Edits to a minibinder against a bacterial DUF302 protein

An arginine stood on a strand of the target, a bacterial DUF302 domain-containing protein, its long side chain ending in a positively charged guanidinium group. The site around it combined that lysine-rich strand with neighbouring helices bearing small polar residues, a leucine and further charges. The binder was a helical miniprotein of 73 residues. All structures and binding outcomes here were computed, and none was measured.

Target sequence: MEEYKGFSITTEIGADISKVTSALNTILLKNGFRVIKKTDLSKEIMKDISIKWLKYHIWDIIDAEITYKILSINKYGGTFTPIRILIYEKGDNTIISVIDPRLAARLIDNPTIIELAQEMGDRIKNALAEIENKFK

Starting binder sequence: NKKGNLSSAELLSAAEKLLKKYLPGETAERYFDIIKKNKAGSAEEALDALFAEVSDVDSNLQSFAKEFLRADQ

Computed backbone of the complex, before any changes:
């Protein structure tokens, strides 16, 4: 698991993407998140420009209580929640990358939003550690 | 080896009961068949199998999954 300059949390999983996505769904639920939207970006690209590309998924996740609290304080919180998770193939492996919610929370500069973003970031790190252990 | 607290029979009974609680009859039957076919040893394994075949996870399916995981703790 790598953290890049407070921007993203990224891990590489030694398993194919279909196995990783089914396990990630359960792991996110165990960590208090709900996947509210799944986008097959490769399929969308194929539809528009007829290019076959690598499998690339985008998942939007929320904790409804945290999301409600953030948006009740500042509606621009919708720019970083739902949290976007990237899931794409890299050779025989799978990359999971997610923006660190603390980055966007610092831009709003509200101490309650910063604490809520810290909580989300910690639970995302736990979820990524759990999926790393599952496929280790 | 078993990773949860429920026996295989208890897992299937809980899955059937909870699926019927949250989902329409035909959908509950289809999801139950997936879980039963997989012969999972825990609620987590059963959900992994289900989510491998069911890509759209609405709030009802999530409610089932949360309660099913809790039952196996």
């Amino acid at each position: 698991m790598e953290e890049y300059k407070g921007f993203s949390i990224t891990t590489e999983i030694g398993a194919d993407i279909s196995k990783v996505t089914s396990a990630l769904n359960t792991i996110l639920l165990k960590n208090g998140f709900r996947v509210i939207k799944k986008t097959d970006l490769s399929k969308e690209i194929m539809k528009d420009i007829s290019i076959k590309w690598l499998k690339y998924h985008i998942w939007d996740i929320i904790d409804a209580e945290i999301t409600y609290k953030i948006l009740s304080i500042n509606k621009y919180g919708g720019t970083f929640t739902p949290i976007r998770i990237l899931i794409y193939e890299k050779g025989d492996n799978t990359i999971i990358s997610v923006i660190d919610p603390r980055l966007a929370a610092r831009l709003i500069d509200n101490p309650t939003i910063i604490e809520l973003a810290q909580e989300m970031g910690d639970r995302i790190k736990n979820a990524l550690a759990e999926i790393e252990n599952k496929f280790k | 080896n078993k990773k949860g607290n429920l026996s295989s029979a208890e897992l299937l009974s809980a899955a059937e009961k909870l699926l019927k609680k949250y989902l329409p009859g035909e959908t509950a039957e289809r999801y139950f068949d997936i879980i039963k076919k997989n012969k999972a040893g825990s609620a987590e394994e059963a959900l992994d199998a289900l989510f491998a075949e069911v890509s759209d996870v609405d709030s009802n399916l999530q409610s089932f999954a949360k309660e099913f995981l809790r039952a196996d703790q």

Each variant was built on the working design, the best one so far, and compared with it. Edits always refer to the binder. The starting design could not be placed on the target with confidence, so its residues had no dependable contacts.

The first variant, E44D/L69V, shortened an acid in the binder's third helix and a hydrophobic side chain in its fourth. It was less likely to bind, by the model, and was set aside. Its placement was also uncertain, which left no contacts to explain the drop.

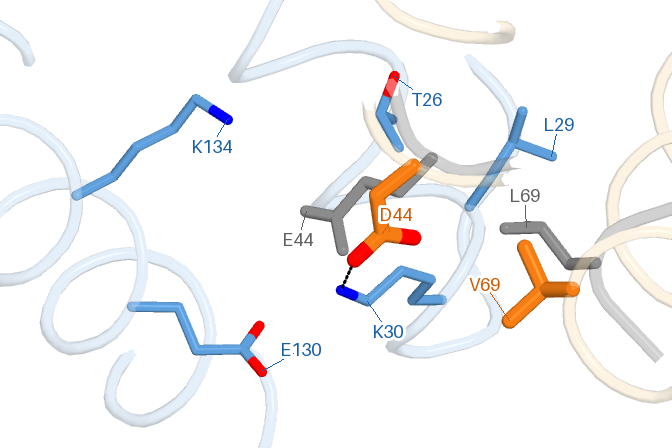
E44D/L69V near target Thr26, Leu29, Lys30, Glu130 and Lys134, with old side chains in gray, new ones in orange and target residues in blue. These views use one predicted model apiece and draw its polar contacts as dashes; the text follows the consensus of the predictions, so the two can differ.

E44D/A65L joined the same shorter acid to a bulkier side chain in the fourth helix, where Ala65 had no known partner. Predicted affinity was lower, and no reliable pose emerged. Aspartate keeps glutamate's charge but has less reach and generally suits a helix less well, a possible cost shared with the previous variant.

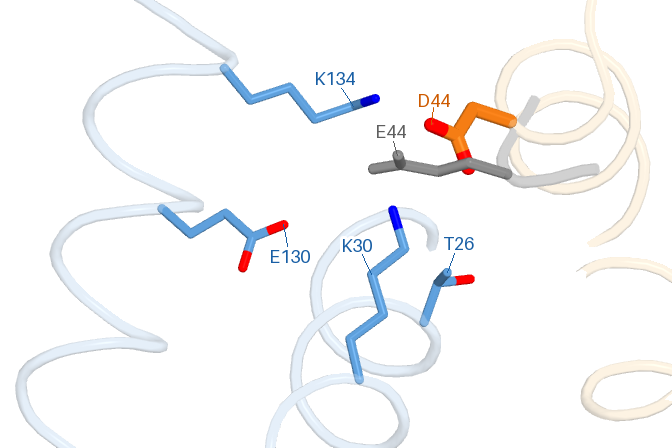
E44D beside target Thr26, Lys30, Glu130 and Lys134.

In E44D/F51V, both edits fell in the third helix, and the binder's aromatic Phe51 became a small branched residue. The pair underperformed in silico, again without a settled position on the target. E44D had now appeared with three different partners, but never alone, so its own effect remained uncertain.

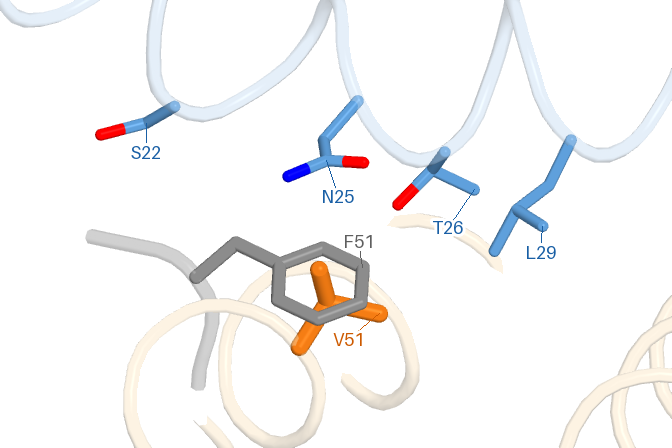
F51V with target Ser22, Asn25, Thr26 and Leu29.

E44Y/S59D removed an acid from the third helix and added one at the start of the fourth, preserving the net charge. The combination was predicted to be deleterious and was dropped. Neither the old nor the new residues had trustworthy contacts, and the loss could not be assigned to either edit.

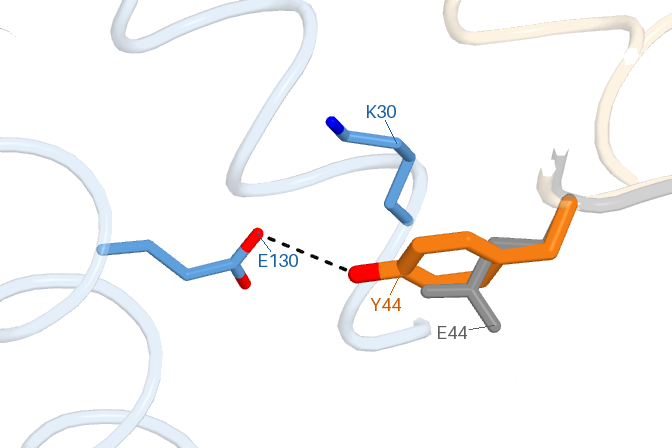
E44Y near target Lys30 and Glu130, with the old binder superposed on the new pose.

Next came D48V/F51L, at positions about one turn apart in the third helix. An acid and an aromatic ring both gave way to aliphatic side chains. This variant was expected to be a weaker binder than the working design. The added hydrophobicity brought no defined interface with it.

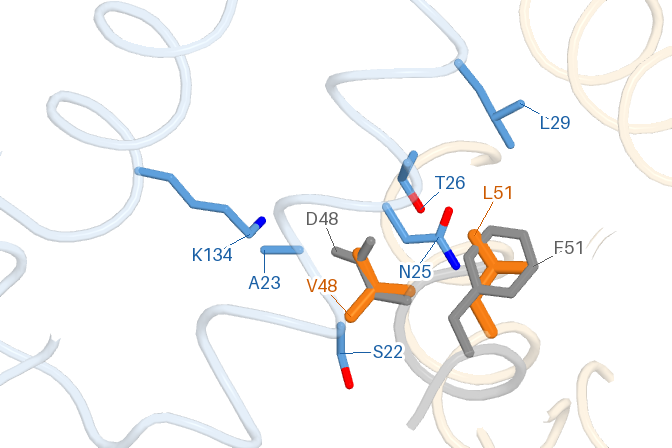
D48V/F51L alongside target Ser22, Ala23, Asn25, Thr26, Leu29 and Lys134.

E44I/L69V put beta-branched residues in place of the binder's Glu44 and Leu69. By the model, binding became less likely, and the pose stayed unresolved. Isoleucine and valine both branch close to the backbone, which restricts them in a helix, although nothing showed that this caused the result.

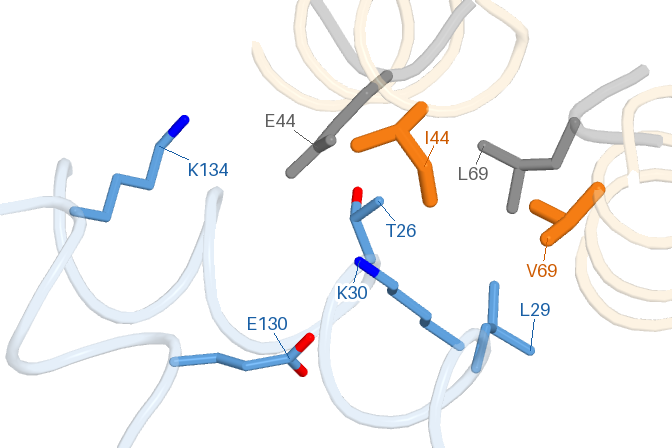
E44I/L69V with target Thr26, Leu29, Lys30, Glu130 and Lys134.

D48W/Q62L exchanged polar residues in the third and fourth helices for large hydrophobic ones. Predicted affinity fell. Tryptophan and leucine can bury considerable surface when a pocket receives them, but the modelling found no convincing arrangement in which they did so.

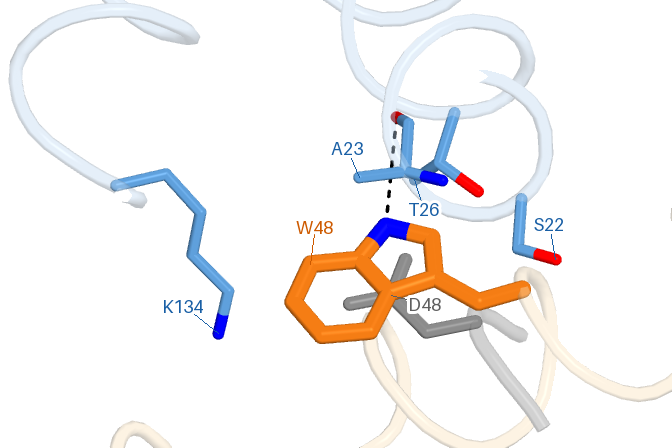
D48W near target Ser22, Ala23, Thr26 and Lys134.

With E44Y/L69Q, an aromatic ring replaced the charge at position 44 and an amide replaced the leucine at 69. The variant underperformed the working design in silico. Its location on the target was too doubtful to support a structural explanation.

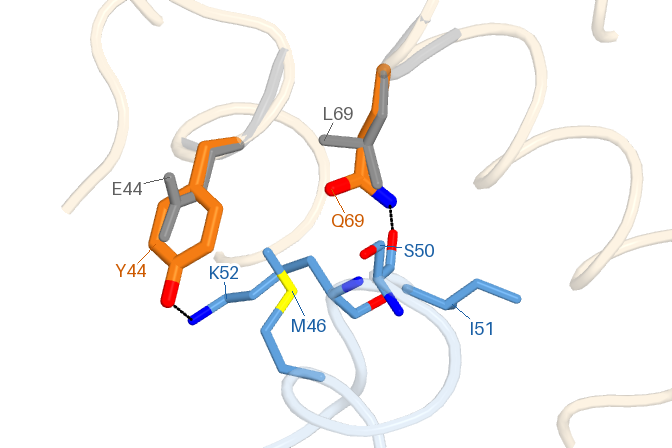
E44Y/L69Q and target Met46, Ser50, Ile51 and Lys52, with the old binder overlaid on the new pose.

D48T/F51S placed small hydroxyl-bearing side chains on adjacent turns of the third helix, removing both a charge and a ring. These edits were predicted to be deleterious, and the binder remained without a clear pose. Positions 48 and 51 had now been changed together in both hydrophobic and polar directions with no predicted benefit.

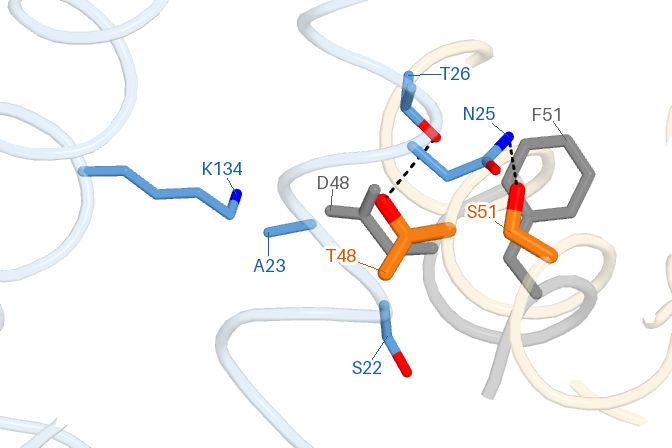
D48T/F51S beside target Ser22, Ala23, Asn25, Thr26 and Lys134.

V57S/L69F made the binder's loop between the third and fourth helices more polar and enlarged position 69 to an aromatic ring. The pair was predicted to be roughly neutral, and the working design was kept. With neither molecule reliably docked, the tie said little about what these positions would tolerate in a formed interface.

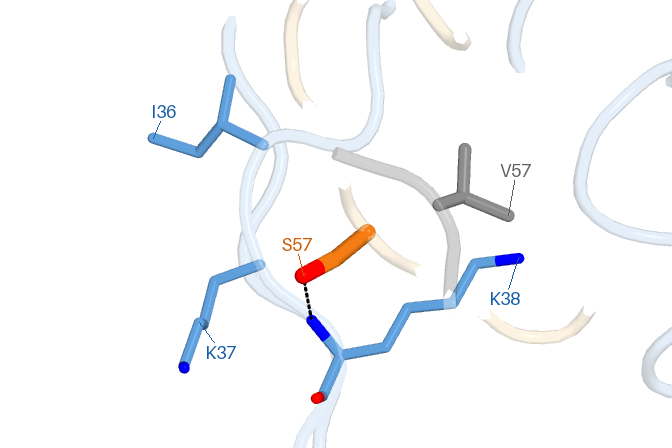
V57S near target Ile36, Lys37 and Lys38, with the old binder superposed on the new pose.

Q62F/L69R altered the fourth helix alone, trading an amide for a ring and a leucine for a positive charge. A weaker binder was expected from this combination. An added arginine might be unwelcome near a lysine-rich surface, but without a credible pose that was only conjecture.

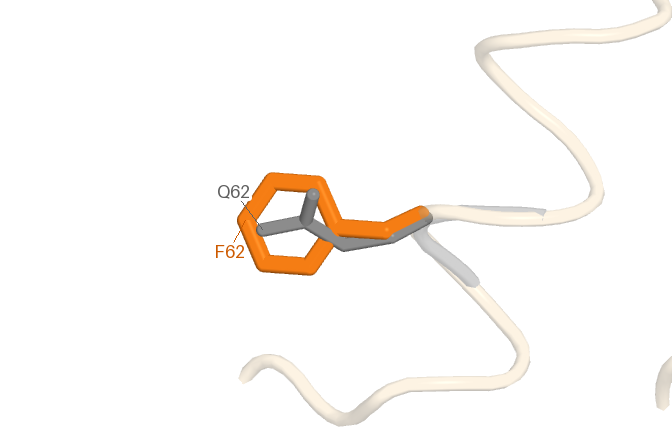
Q62F with the old binder overlaid on the new pose, and no target residue near enough to be drawn.

D48P/Q62M introduced proline within the third helix and a flexible, sulfur-containing side chain in the fourth. The model made this variant less likely to bind and left its placement in doubt. Proline lacks the backbone hydrogen that a helix needs, so local distortion could have added to any cost of removing the original polar groups.

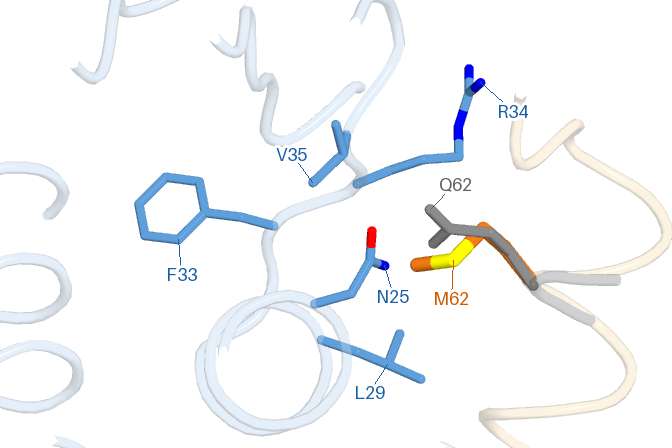
Q62M with target Asn25, Leu29, Phe33, Arg34 and Val35.

D48Q/Q62E changed the same positions more gently, in effect moving a negative charge from the third helix to the fourth. Predicted affinity was lower, with no dependable contacts to interpret. Keeping the overall charge and polarity was not enough to match the working design.

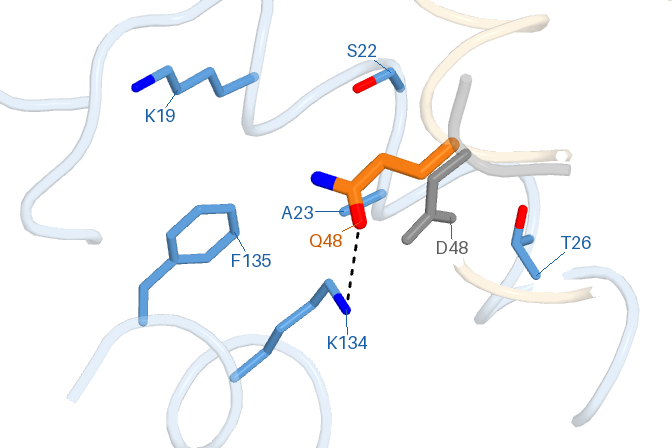
D48Q near target Lys19, Ser22, Ala23, Thr26, Lys134 and Phe135.

E44Q/F51Q turned both the binder's Glu44 and its Phe51 into glutamine, a neutral residue well suited to helices. It underperformed in silico and gave no firm pose. Since glutamine is unlikely to disrupt a helix, the missing charge or ring seemed a more plausible cause, though the two could not be separated.

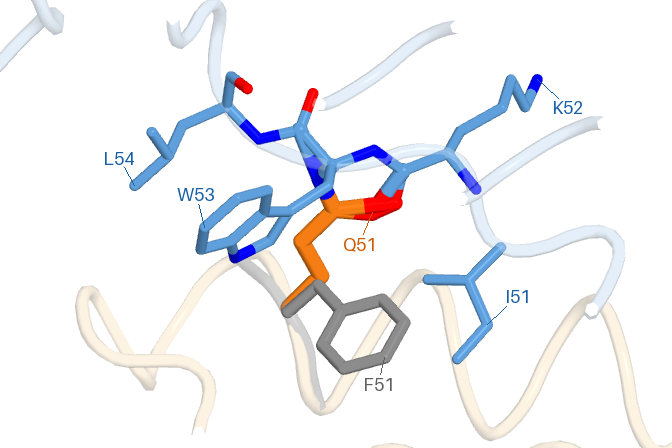
F51Q and target Ile51, Lys52, Trp53 and Leu54, with the old binder superposed on the new pose.

S63D/K66L added an acid to the fourth helix and replaced a lysine about one turn later with leucine. Neither Ser63 nor Lys66 had an established contact in the starting design, which was still the working design. The variant was far more likely to bind, by the model, and both edits were carried forward.

The binder now had a confident pose. Its Asp63 formed a salt bridge with target Arg34, and its Leu66 rested against target Leu29. The likely explanation was a better match of chemistry along this helix, with an acid facing the arginine and a nonpolar side chain facing the leucine. Removing the lysine may also have eased repulsion from a positively charged site. No variant separated the two edits, so the credit belonged to the pair.

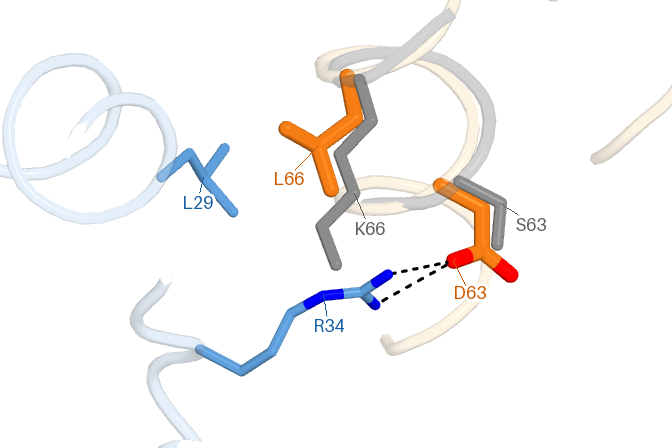
S63D/K66L with target Leu29 and Arg34.

L47A/S59D was made on this new working design. The binder's Leu47, in the third helix, had only grazed target Thr26, and its Ser59 had made similarly slight contact with target Arg34. The combination was predicted to be beneficial and became the working design.

Ala47 still just brushed Thr26, whereas Asp59 engaged Arg34 through a salt bridge and a backbone hydrogen bond. Elsewhere, binder Asp48 gained a hydrogen bond to target Thr26, Phe51 gained packing against target Leu29, and Gln62 gained a hydrogen bond to target Asn25. In exchange, binder Glu44 no longer packed against Thr26, Ala52 lost a backbone hydrogen bond to target Ser22, and Gln62 ceased to lie against Arg34.

A further acid at the arginine was a plausible source of the gain, but the smaller residue at 47 may also have let the helices settle differently. S59D had earlier been part of a losing pair with E44Y, before S63D/K66L was present, so any benefit probably depended on its context.

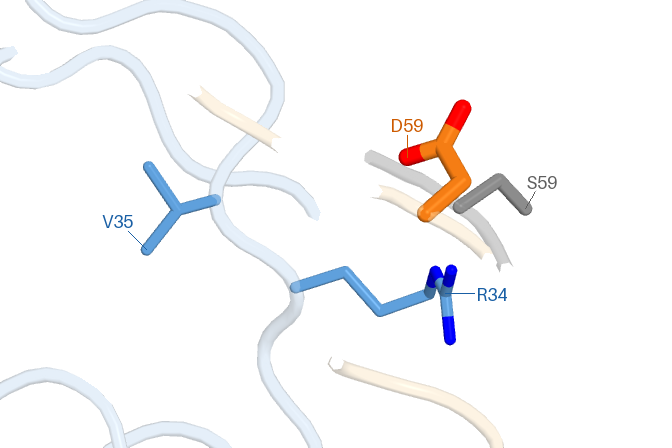
S59D beside target Arg34 and Val35.

E44D/F51N returned to the third helix. In the working design, binder Glu44 formed salt bridges with target Lys30 and Lys134 while lying close to the like charge of target Glu130. Binder Phe51 lay across target Ser22, Asn25 and Leu29. Predicted affinity was lower for the variant, and it was not kept.

Asp44 retained the bridge to Lys30 and was no longer close to Glu130, but it lost Lys134. Asn51 still touched Ser22 and Asn25 and made hydrogen bonds to Thr26 and the backbone of Ser22, yet it did not reach Leu29. Binder Ala52 regained its backbone hydrogen bond to Ser22, and Leu69 picked up contact with Lys30. These gains apparently did not repay the acid's shorter reach and the loss of the ring. That reading fitted the earlier variants at both positions, though neither edit was tested alone.

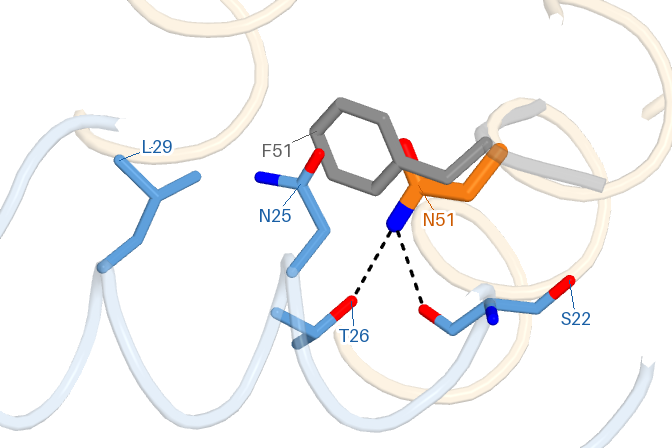
F51N with target Ser22, Asn25, Thr26 and Leu29.

F51I/A52S changed adjacent binder residues: Phe51, with its ring over target Ser22, Asn25 and Leu29, and Ala52, which only skimmed Ser22. The variant was expected to be a much weaker binder and was discarded.

Ile51 contacted only Asn25, while Ser52 sat more closely against Ser22. Binder Gln62 regained packing against Arg34, but the loop residue Val57 lost its contacts with target Val35, Ile36 and Lys37. The effect therefore extended beyond the edited turn. Isoleucine probably could not cover the surface that the flat ring had covered, and either edit may have shifted the binder enough to draw its loop away from the strand.

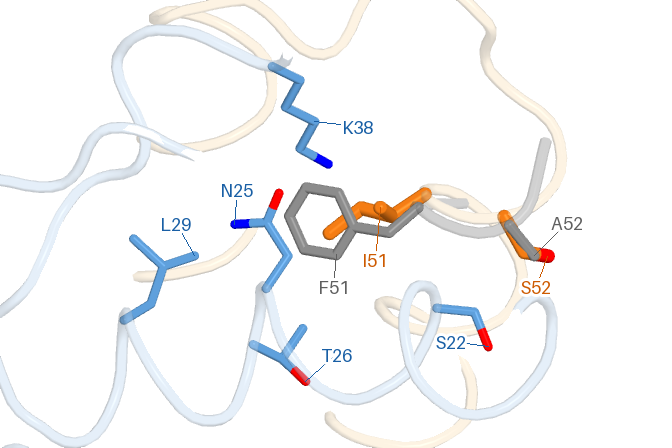
F51I/A52S near target Ser22, Asn25, Thr26, Leu29 and Lys38.

The best design overall carried L47A/S59D/S63D/K66L. It had a confidently modelled interface and was far more likely to bind, by the model, than the starting design.

Final binder sequence: NKKGNLSSAELLSAAEKLLKKYLPGETAERYFDIIKKNKAGSAEEAADALFAEVSDVDDNLQDFALEFLRADQ

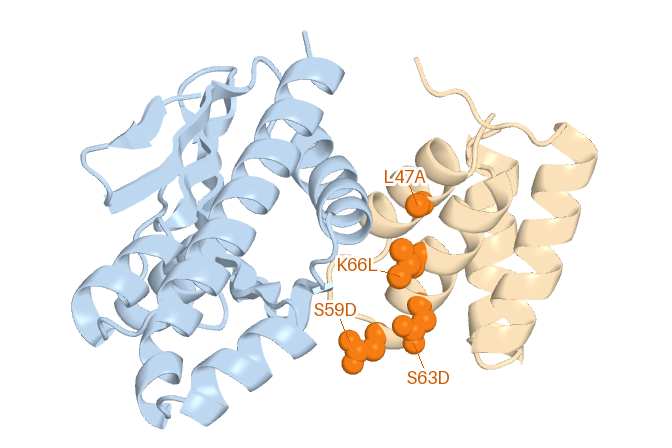
The whole final complex, with the target in pale blue, the binder in pale orange and side chains that differ from the start as orange spheres.

The predictions favored a binder that met this target's positive charges with well-placed acids. Aspartates at binder positions 59 and 63 paired with target Arg34. On the third helix, glutamate at 44 was long enough to reach both Lys30 and Lys134, and aspartate at 48 engaged Lys134 and Thr26. Glutamine at 62 supplied a neutral amide that hydrogen-bonded to target Asn25 and the backbone of Val35, while its side chain also touched Leu29.

Around these polar contacts, the models favored an aromatic ring at binder position 51 over target Ser22, Asn25 and Leu29, a compact hydrophobic residue at 57 along the strand from Val35 to Lys38, and leucine at 69 against Thr26. Leucine at 66 and alanine at 47 each arrived in a beneficial pair, although neither was among the main contacts of the final model.

The changes to avoid, by these predictions, were shortening or neutralizing Glu44, replacing Phe51 with a smaller or non-aromatic residue, giving up Asp48 or Gln62, and loosening the loop's contact with the strand. All edits were made in pairs, and most in a binder with no reliable pose, so the evidence was firmer for this overall pattern than for any single position.